# Side-chain variations in a minibinder for a rubredoxin-like protein

The target, a rubredoxin-like domain-containing protein from Bacillota: MKNYTCHVCGYPDLDEAPWGDDEKSPSYNICPCCGVEFGYEDSQDIALIAYRNNWIKKGAKWFTPSLKPDNWNLEEQLRRSNIKTN

The starting design, a minibinder of 93 residues: GPNLEPGKKYRFLVRLRIIYAEGEGVLIEEWRDTYEEAAKLLEELFEEYKKEAIENPDEVDLVAVVIIVKDENNKIVYHIRKYYEDGKVGVLQ

Computed backbone of the complex, before any changes:
């Protein structure tokens, strides 16, 4: 079973790599946690950071709440994925 | 429109993505048999939900509709995205 990490929010259970094995082929899948569409909001670093910061500012709500783990913690998810926030 | 090979079969995914200010989203996916049918659905969905976003600007952060064209091997060969965000309409390929 392959598990890939969302590089925007750190969600760890994506079925496909966001930008493929070559990091140049966006999947156009949507992260169920932060709601980003891979190939759209994450295509430039500035846009990616703005999307993440806005998502966190609004309370880091899940795009697909039914997939949220019971003991989910934002800071733990970000830290585990080495995502720095300002 | 896409420049598709004659005689080959393609599938056309039309996907609406709405992000609400409270964080929850809506994802609606429908398949069509031709680009023309997919484009018609994209315009219908976009106009319907753009209207809702204009009427409720504090509640809707993003309305986006994409067409993804897949070949017989499930490989993506074309995409186009229409969106409404911050009072502006945009198109991306």
């Amino acid at each position: 079973m392959k598990n890939y990490t969302c590089h925007v929010c750190g969600y760890p259970d994506l079925d496909e790599a966001p930008w493929g094995d070559d990091e140049k082929s966006p999947s156009y899948n949507i992260c169920p946690c932060c709601g980003v569409e891979f190939g759209y909001e994450d295509s430039q670093d500035i846009a990616l950071i703005a999307y993440r910061n806005n998502w966190i500012k609004k309370g880091a709500k899940w795009f697909t709440p039914s997939l949220k783990p019971d003991n989910w913690n934002l800071e733990e998810q970000l830290r585990r994925s080495n995502i720095k926030t300002n | 429109g896409p420049n598709l090979e004659p005689g080959k079969k393609y599938r056309f995914l039309v996907r609406l993505r709405i992000i609400y200010a409270e964080g929850e989203g809506v994802l609606i996916e429908e398949w069509r048999d031709t680009y023309e049918e997919a484009a018609k659905l994209l315009e219908e969905l976009f106009e319907e939900y753009k209207k809702e976003a204009i009427e409720n600007p504090d509640e809707v952060d993003l309305v986006a509709v994409v067409i993804i064209v897949k070949d017989e091997n499930n490989k993506i060969v074309y995409h186009i995205r229409k969106y409404y965000e911050d009072g502006k309409v945009g198109v991306l390929q």

The site combines an acidic pair, Glu37 and Glu41, with the aromatic and aliphatic side chains of Tyr28, Ile30, Tyr40, Phe63 and Pro65. The binder meets it with β-strands, directing Arg15, Arg17 and Arg81 toward the acids and laying mostly hydrophobic residues against the rest. All structures and binding outcomes here are computed predictions, and none comes from an experiment.

Each design is made from, and compared with, the best one so far, called the reference. Initially that is the starting design.

## 1. Positions 16 and 66

Isoleucine in place of Leu16, with arginine in place of Val66, leaves predicted binding about the same. Neither residue at 16 makes a lasting target contact. Arg66 reaches the target's Tyr28 and forms a salt bridge with Glu37, but the binder's Arg15 loses its own bridge to that acid, while Ile19 and Ile68 lose their packing. The gains and losses seem to cancel, and neither mutation is kept.

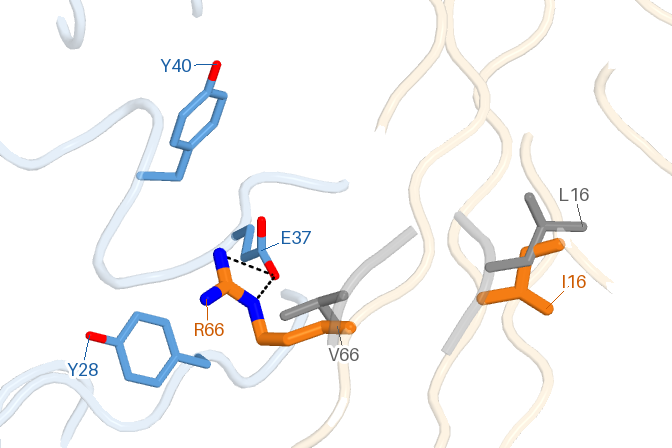
Arginine in place of Val66 and isoleucine in place of Leu16, with old side chains gray, new ones orange, and target Tyr28, Glu37 and Tyr40 blue. The close-ups each come from a single predicted structure, whose polar contacts are dashed; the discussion ignores those that don't recur across predictions.

## 2. Position 24

With leucine in place of Glu24, the design is expected to bind much like the reference, which stands. Both side chains lie against the target's Pro65, so this contact apparently neither needs a charge nor profits from a more hydrophobic partner.

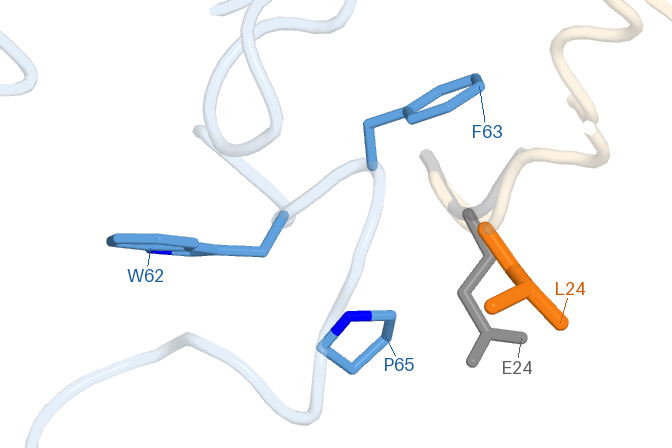
Leucine in place of Glu24, beside target Trp62, Phe63 and Pro65.

## 3. Position 92

Glutamine in place of Leu92 is predicted to improve binding, and this design becomes the reference. Glutamine rests on the target's Tyr40 as leucine does, but now the binder's Val66 and His79 also pack against that tyrosine, and His79 hydrogen-bonds to it. A polar neighbor may help the ring and its hydroxyl settle against the sheet.

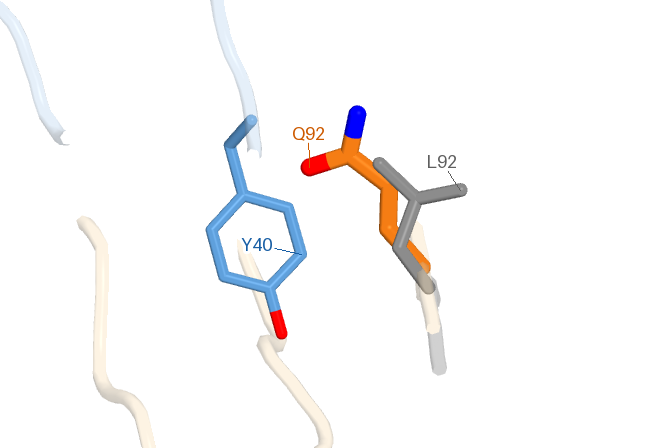
Glutamine in place of Leu92, beside target Tyr40.

## 4. Position 92

Asparagine in place of Gln92 makes no appreciable difference to predicted binding. The shorter amide still reaches the target's Tyr40, and although the binder's Arg81 loses its salt bridge to target Glu37, there is no evident cost. Glutamine stays.

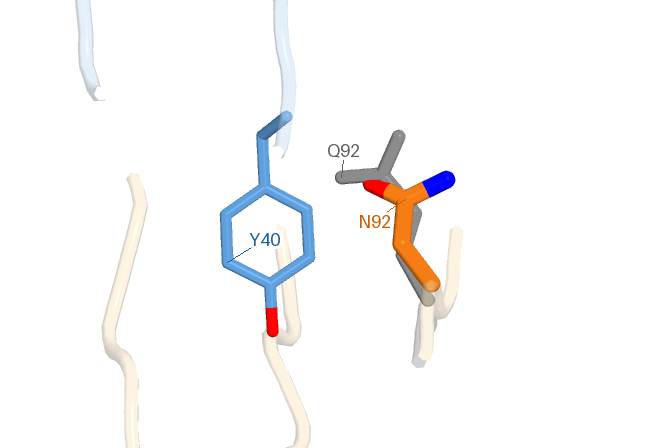
Asparagine in place of Gln92, next to target Tyr40.

## 5. Position 6

With glutamate in place of Pro6, the design is about as likely to bind, by the model. Neither residue engages the target steadily from this loop, which fits the result. Proline is retained.

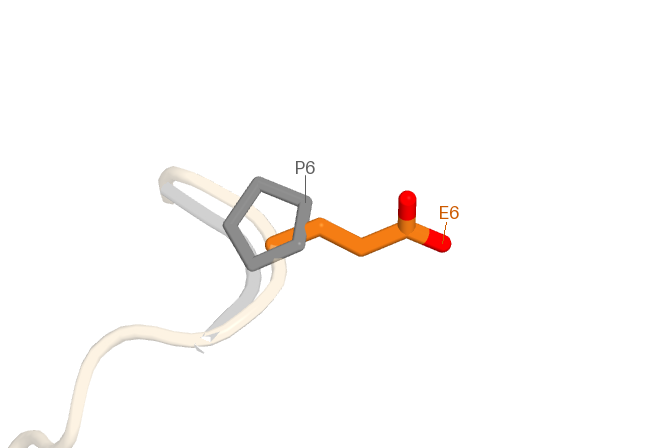
Glutamate in place of Pro6, with no target residue close enough to show.

## 6. Positions 18 and 81

The design with valine in place of Ile18 and phenylalanine in place of Arg81 is expected to be a weaker binder and is set aside. Either residue at 18 only grazes the target's Phe63. In the reference, Arg81 forms salt bridges with target Glu37 and Glu41 and a backbone hydrogen bond with Tyr40; phenylalanine keeps only the packing against Tyr40. Lost charge pairing is the likelier cause, though the mutations are not tested separately.

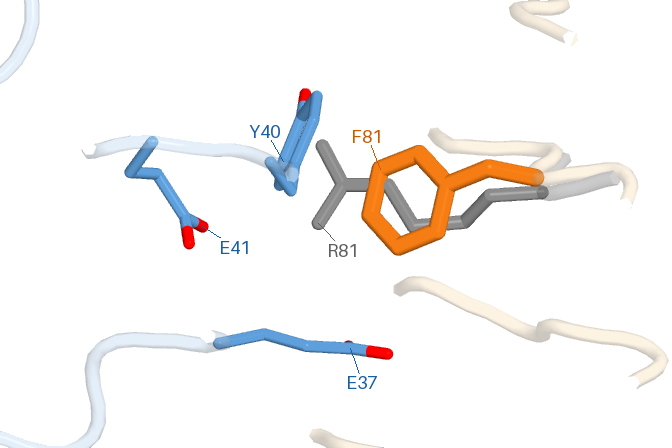
Phenylalanine in place of Arg81, with target Glu37, Tyr40 and Glu41.

## 7. Positions 25 and 66

Serine in place of Gly25, together with phenylalanine in place of Val66, is predicted to impair binding severely. Gly25 makes a main-chain hydrogen bond to the backbone of target Phe63, which serine exchanges for simple packing. Phe66 spreads beyond target Tyr40 onto Tyr28 and Glu37, while the binder's Arg15 and His79 lose their packing against target Ile30 and Tyr40, respectively. Broken backbone pairing and crowding could both contribute, and neither mutation goes forward.

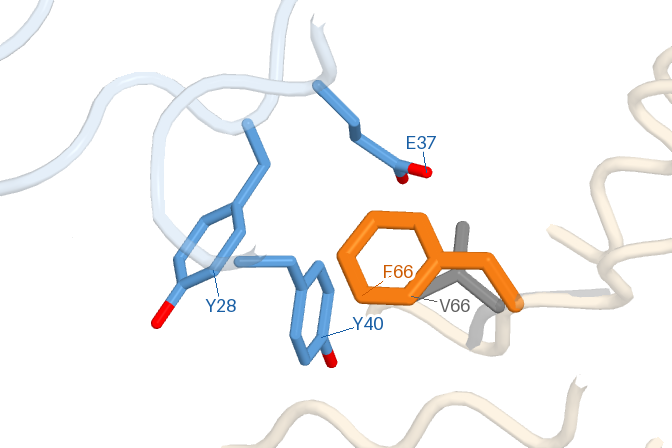
Phenylalanine in place of Val66, among target Tyr28, Glu37 and Tyr40.

## 8. Position 66

Lysine in place of Val66 leaves expected binding essentially unchanged. It keeps the packing against target Tyr40, adds a hydrogen bond to it and pairs with Glu37. Other contacts shift: the binder's Arg17 and Ile19 trade packing on target Phe63 for Glu37 and Tyr51, respectively, and its Ile68 leaves target Tyr28. As with arginine, new polar contacts seem to be offset elsewhere, and valine remains.

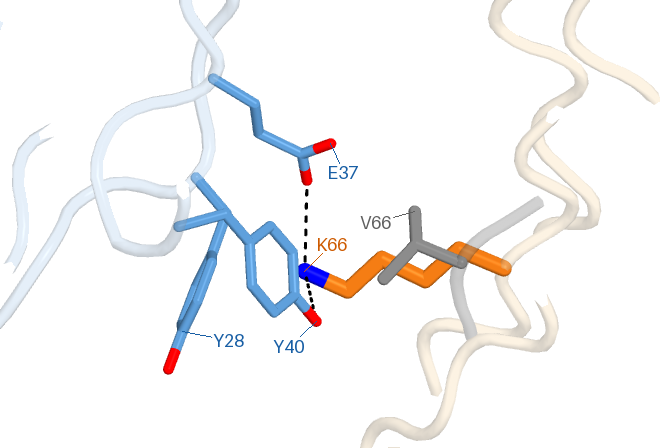
Lysine in place of Val66, with target Tyr28, Glu37 and Tyr40.

## 9. Positions 15 and 17

With methionine in place of Arg15 and valine in place of Arg17, the design is far less likely to bind, by the model. Between them, the arginines form salt bridges with target Glu37 and Glu41 and hydrogen bonds to the backbone of Tyr28 and Gly35. Nonpolar side chains can do neither: Met15 hardly reaches the target, and Val17 keeps only packing against target Ile30 and Phe63. This polar network looks central, although the loss cannot be apportioned between the two arginines. Both stay.

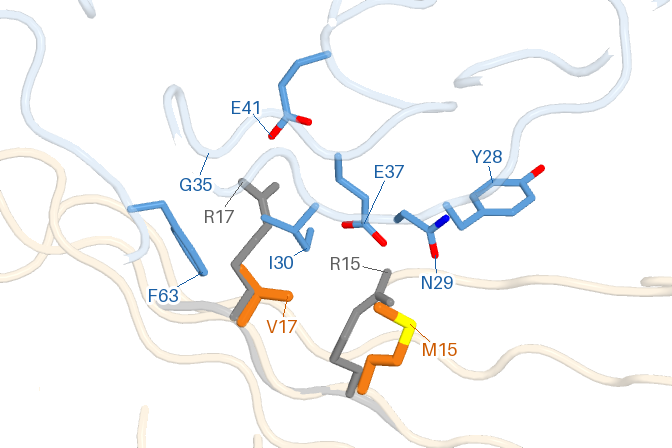
Methionine in place of Arg15 and valine in place of Arg17, with target residues including Tyr28, Ile30, Gly35, Glu37, Glu41 and Phe63.

## 10. Positions 24 and 66

Arginine in place of Glu24, combined with phenylalanine in place of Val66, is predicted to impair binding, so the reference holds. Arg24 preserves the contact with target Pro65. Phe66 lies against target Tyr28 and Glu37 instead of Tyr40; the binder's Arg15 and His79 again lose packing, and Arg81 loses its backbone hydrogen bond. The repeated disturbance casts suspicion on the ring without clearing Arg24.

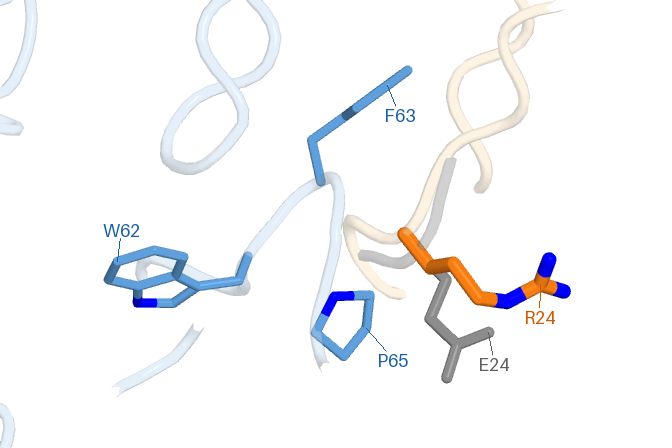
Arginine in place of Glu24, near target Trp62, Phe63 and Pro65.

## 11. Position 68

Glutamine in place of Ile68 is expected to give a weaker binder and is dropped. Isoleucine sits against the target's Tyr28, whereas glutamine only brushes it and Glu37. The binder's Arg81 also loses its salt bridge to target Glu37 and its backbone hydrogen bond with Tyr40. An amide is probably a poorer partner than a hydrocarbon for this part of the Tyr28 ring.

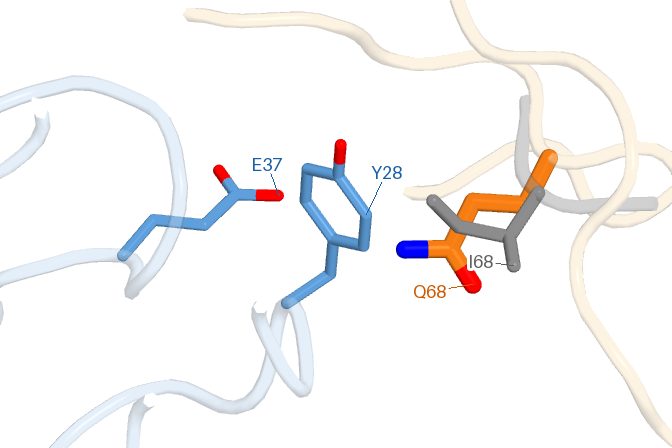
Glutamine in place of Ile68, beside target Tyr28 and Glu37.

## 12. Position 32

Predicted binding hardly moves with isoleucine in place of Arg32. This strand position has no persistent target contact before or after, so removing the charge breaks no interface salt bridge. The reference is unchanged.

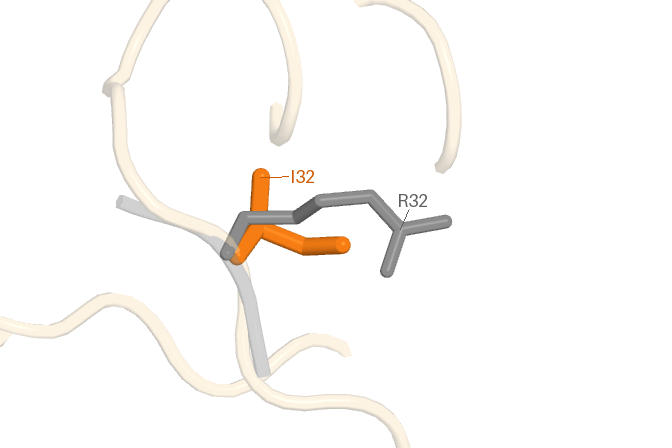
Isoleucine in place of Arg32, with no target residue near enough to draw.

## 13. Position 68

With leucine in place of Ile68, the design is more likely to bind, by the model, and takes over as the reference. Both isomers pack against target Tyr28, and the one added contact is between the binder's Arg17 and target Glu37. Moving the branch one carbon outward may improve the fit, though the contacts explain little of the gain.

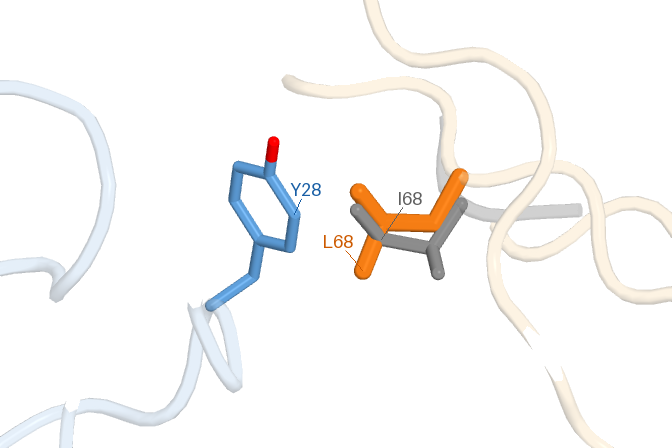
Leucine in place of Ile68, next to target Tyr28.

## 14. Positions 24 and 26

Threonine in place of Glu24 and lysine in place of Val26 together are predicted to improve binding, and both enter the reference. Residue 24 still meets target Pro65, and residue 26 still only skims Phe63, but the binder's Ile19 gains packing against target Tyr51. Threonine suits β-strands, and a more positive binder may suit this acidic site. Neither mutation can be credited alone.

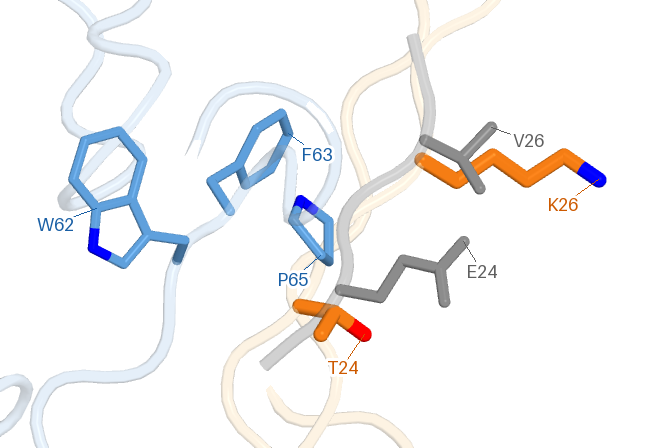
Threonine in place of Glu24 and lysine in place of Val26, with target Trp62, Phe63 and Pro65.

## 15. Position 79

Arginine in place of His79 is predicted to be about neutral. Histidine packs against and hydrogen-bonds to both Tyr28 and Tyr40 of the target, while arginine does so only with Tyr28. The contacts do not show why giving up Tyr40 costs so little. Histidine is kept.

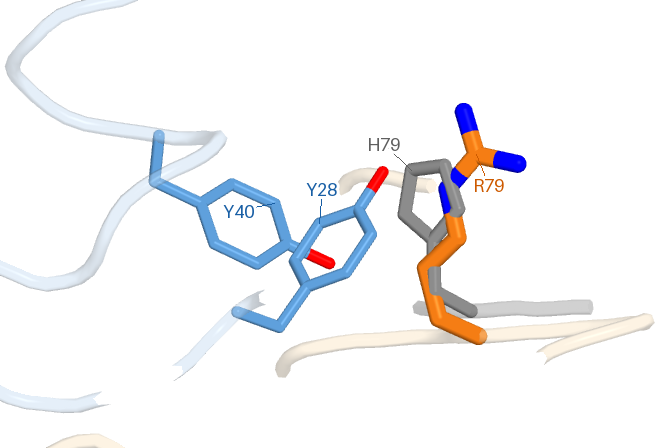
Arginine in place of His79, with target Tyr28 and Tyr40.

## 16. Position 19

The design with leucine in place of Ile19 is expected to bind about as well as the reference and does not replace it. Leucine loses target Tyr51 but stays against Phe63, suggesting that hydrophobic contact with that one ring is enough.

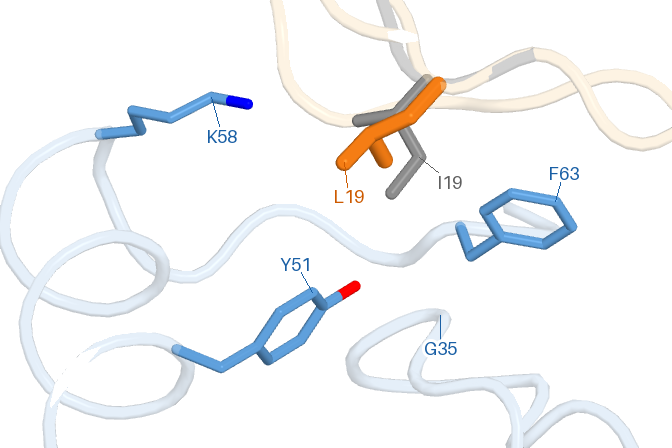
Leucine in place of Ile19, near target Gly35, Tyr51, Lys58 and Phe63.

## 17. Position 66

Tyrosine in place of Val66 is expected to make a much weaker binder, and valine stays. Tyrosine gives up target Tyr40 to pack against and hydrogen-bond with Glu37. Meanwhile the binder's Arg15 loses its salt bridge to that acid, and its Ile19 and Leu27 come away from target Phe63 and Ile30, respectively. Here an aromatic residue at 66 is tested alone. Since flexible lysine and arginine are tolerated, rigid bulk is the probable trouble.

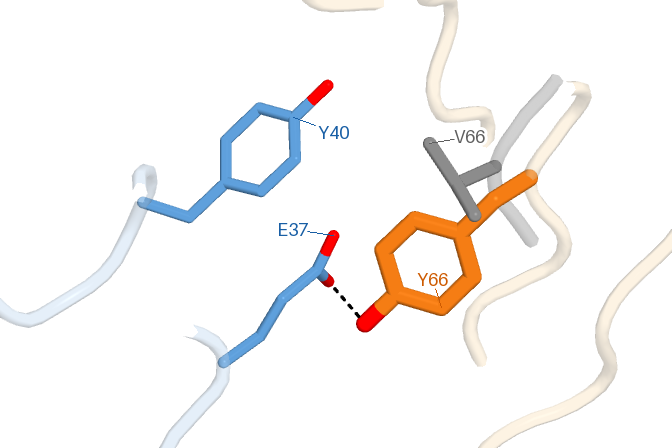
Tyrosine in place of Val66, beside target Glu37 and Tyr40.

## 18. Position 19

With arginine in place of Ile19, the design is less likely to bind, by the model, and is not carried forward. Arginine hydrogen-bonds to the target's Tyr51 and the backbone of Cys34, but loses isoleucine's packing against Tyr51 and Phe63. The new bonds presumably cannot repay that loss and the cost of stripping water from a charged group.

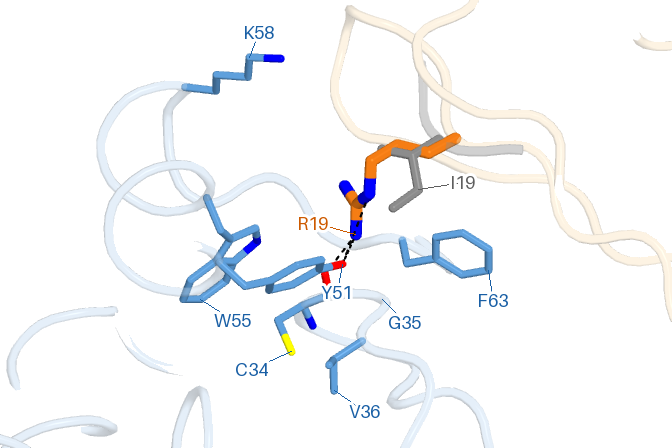
Arginine in place of Ile19, with target residues including Cys34, Tyr51 and Phe63.

## 19. Position 92

Glutamate in place of Gln92 leaves predicted binding about level, and glutamine is retained. The two have similar shapes, and both rest on target Tyr40. With asparagine also comparable and leucine less favorable, polarity appears to matter more here than exact length or charge.

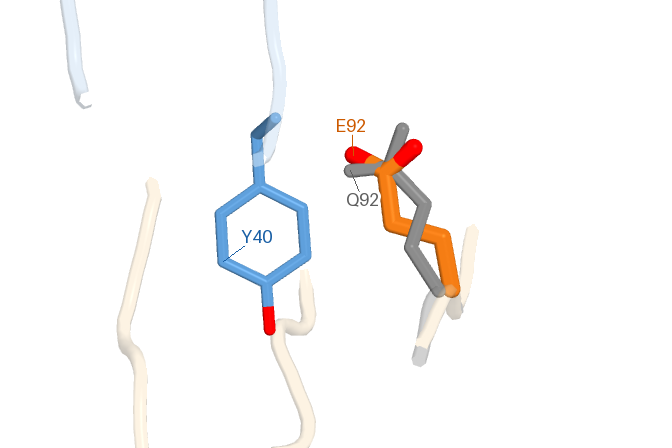
Glutamate in place of Gln92, beside target Tyr40.

## The final design and what the target favors

The best design overall is number 14: GPNLEPGKKYRFLVRLRIIYAEGTGKLIEEWRDTYEEAAKLLEELFEEYKKEAIENPDEVDLVAVVILVKDENNKIVYHIRKYYEDGKVGVQQ

It carries Thr24, Lys26, Leu68 and Gln92 and is expected to be a far stronger binder than the starting design. Its interface is modelled with confidence.

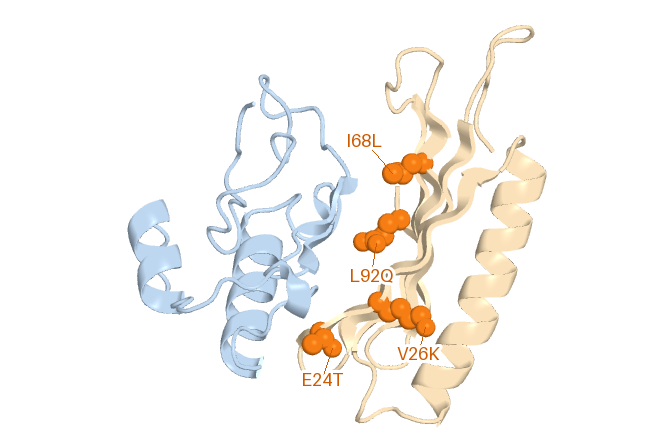
The final complex, with the target pale blue, the binder pale orange and side chains that differ from the start as orange spheres.

The predictions favor arginines at binder positions 15, 17 and 81, facing the target's Glu37 and Glu41, although the evidence comes from paired mutations. Around them they favor aliphatic side chains: isoleucine or leucine at 19 against target Phe63, leucine at 68 against target Tyr28, and a compact valine at 66 against target Tyr40. That last tyrosine also prefers a polar neighbor at 92, while histidine and arginine serve about equally at 79.

Position 24 accepts varied side chains against target Pro65, with the best prediction for threonine paired with lysine at 26. Gly25 seems worth preserving for its backbone hydrogen bond to target Phe63. The predictions disfavor aromatic rings at 66, arginine at 19, glutamine at 68 and nonpolar replacement of the interface arginines. Added hydrogen bonds or salt bridges bring no predicted benefit here when they come at the expense of existing packing.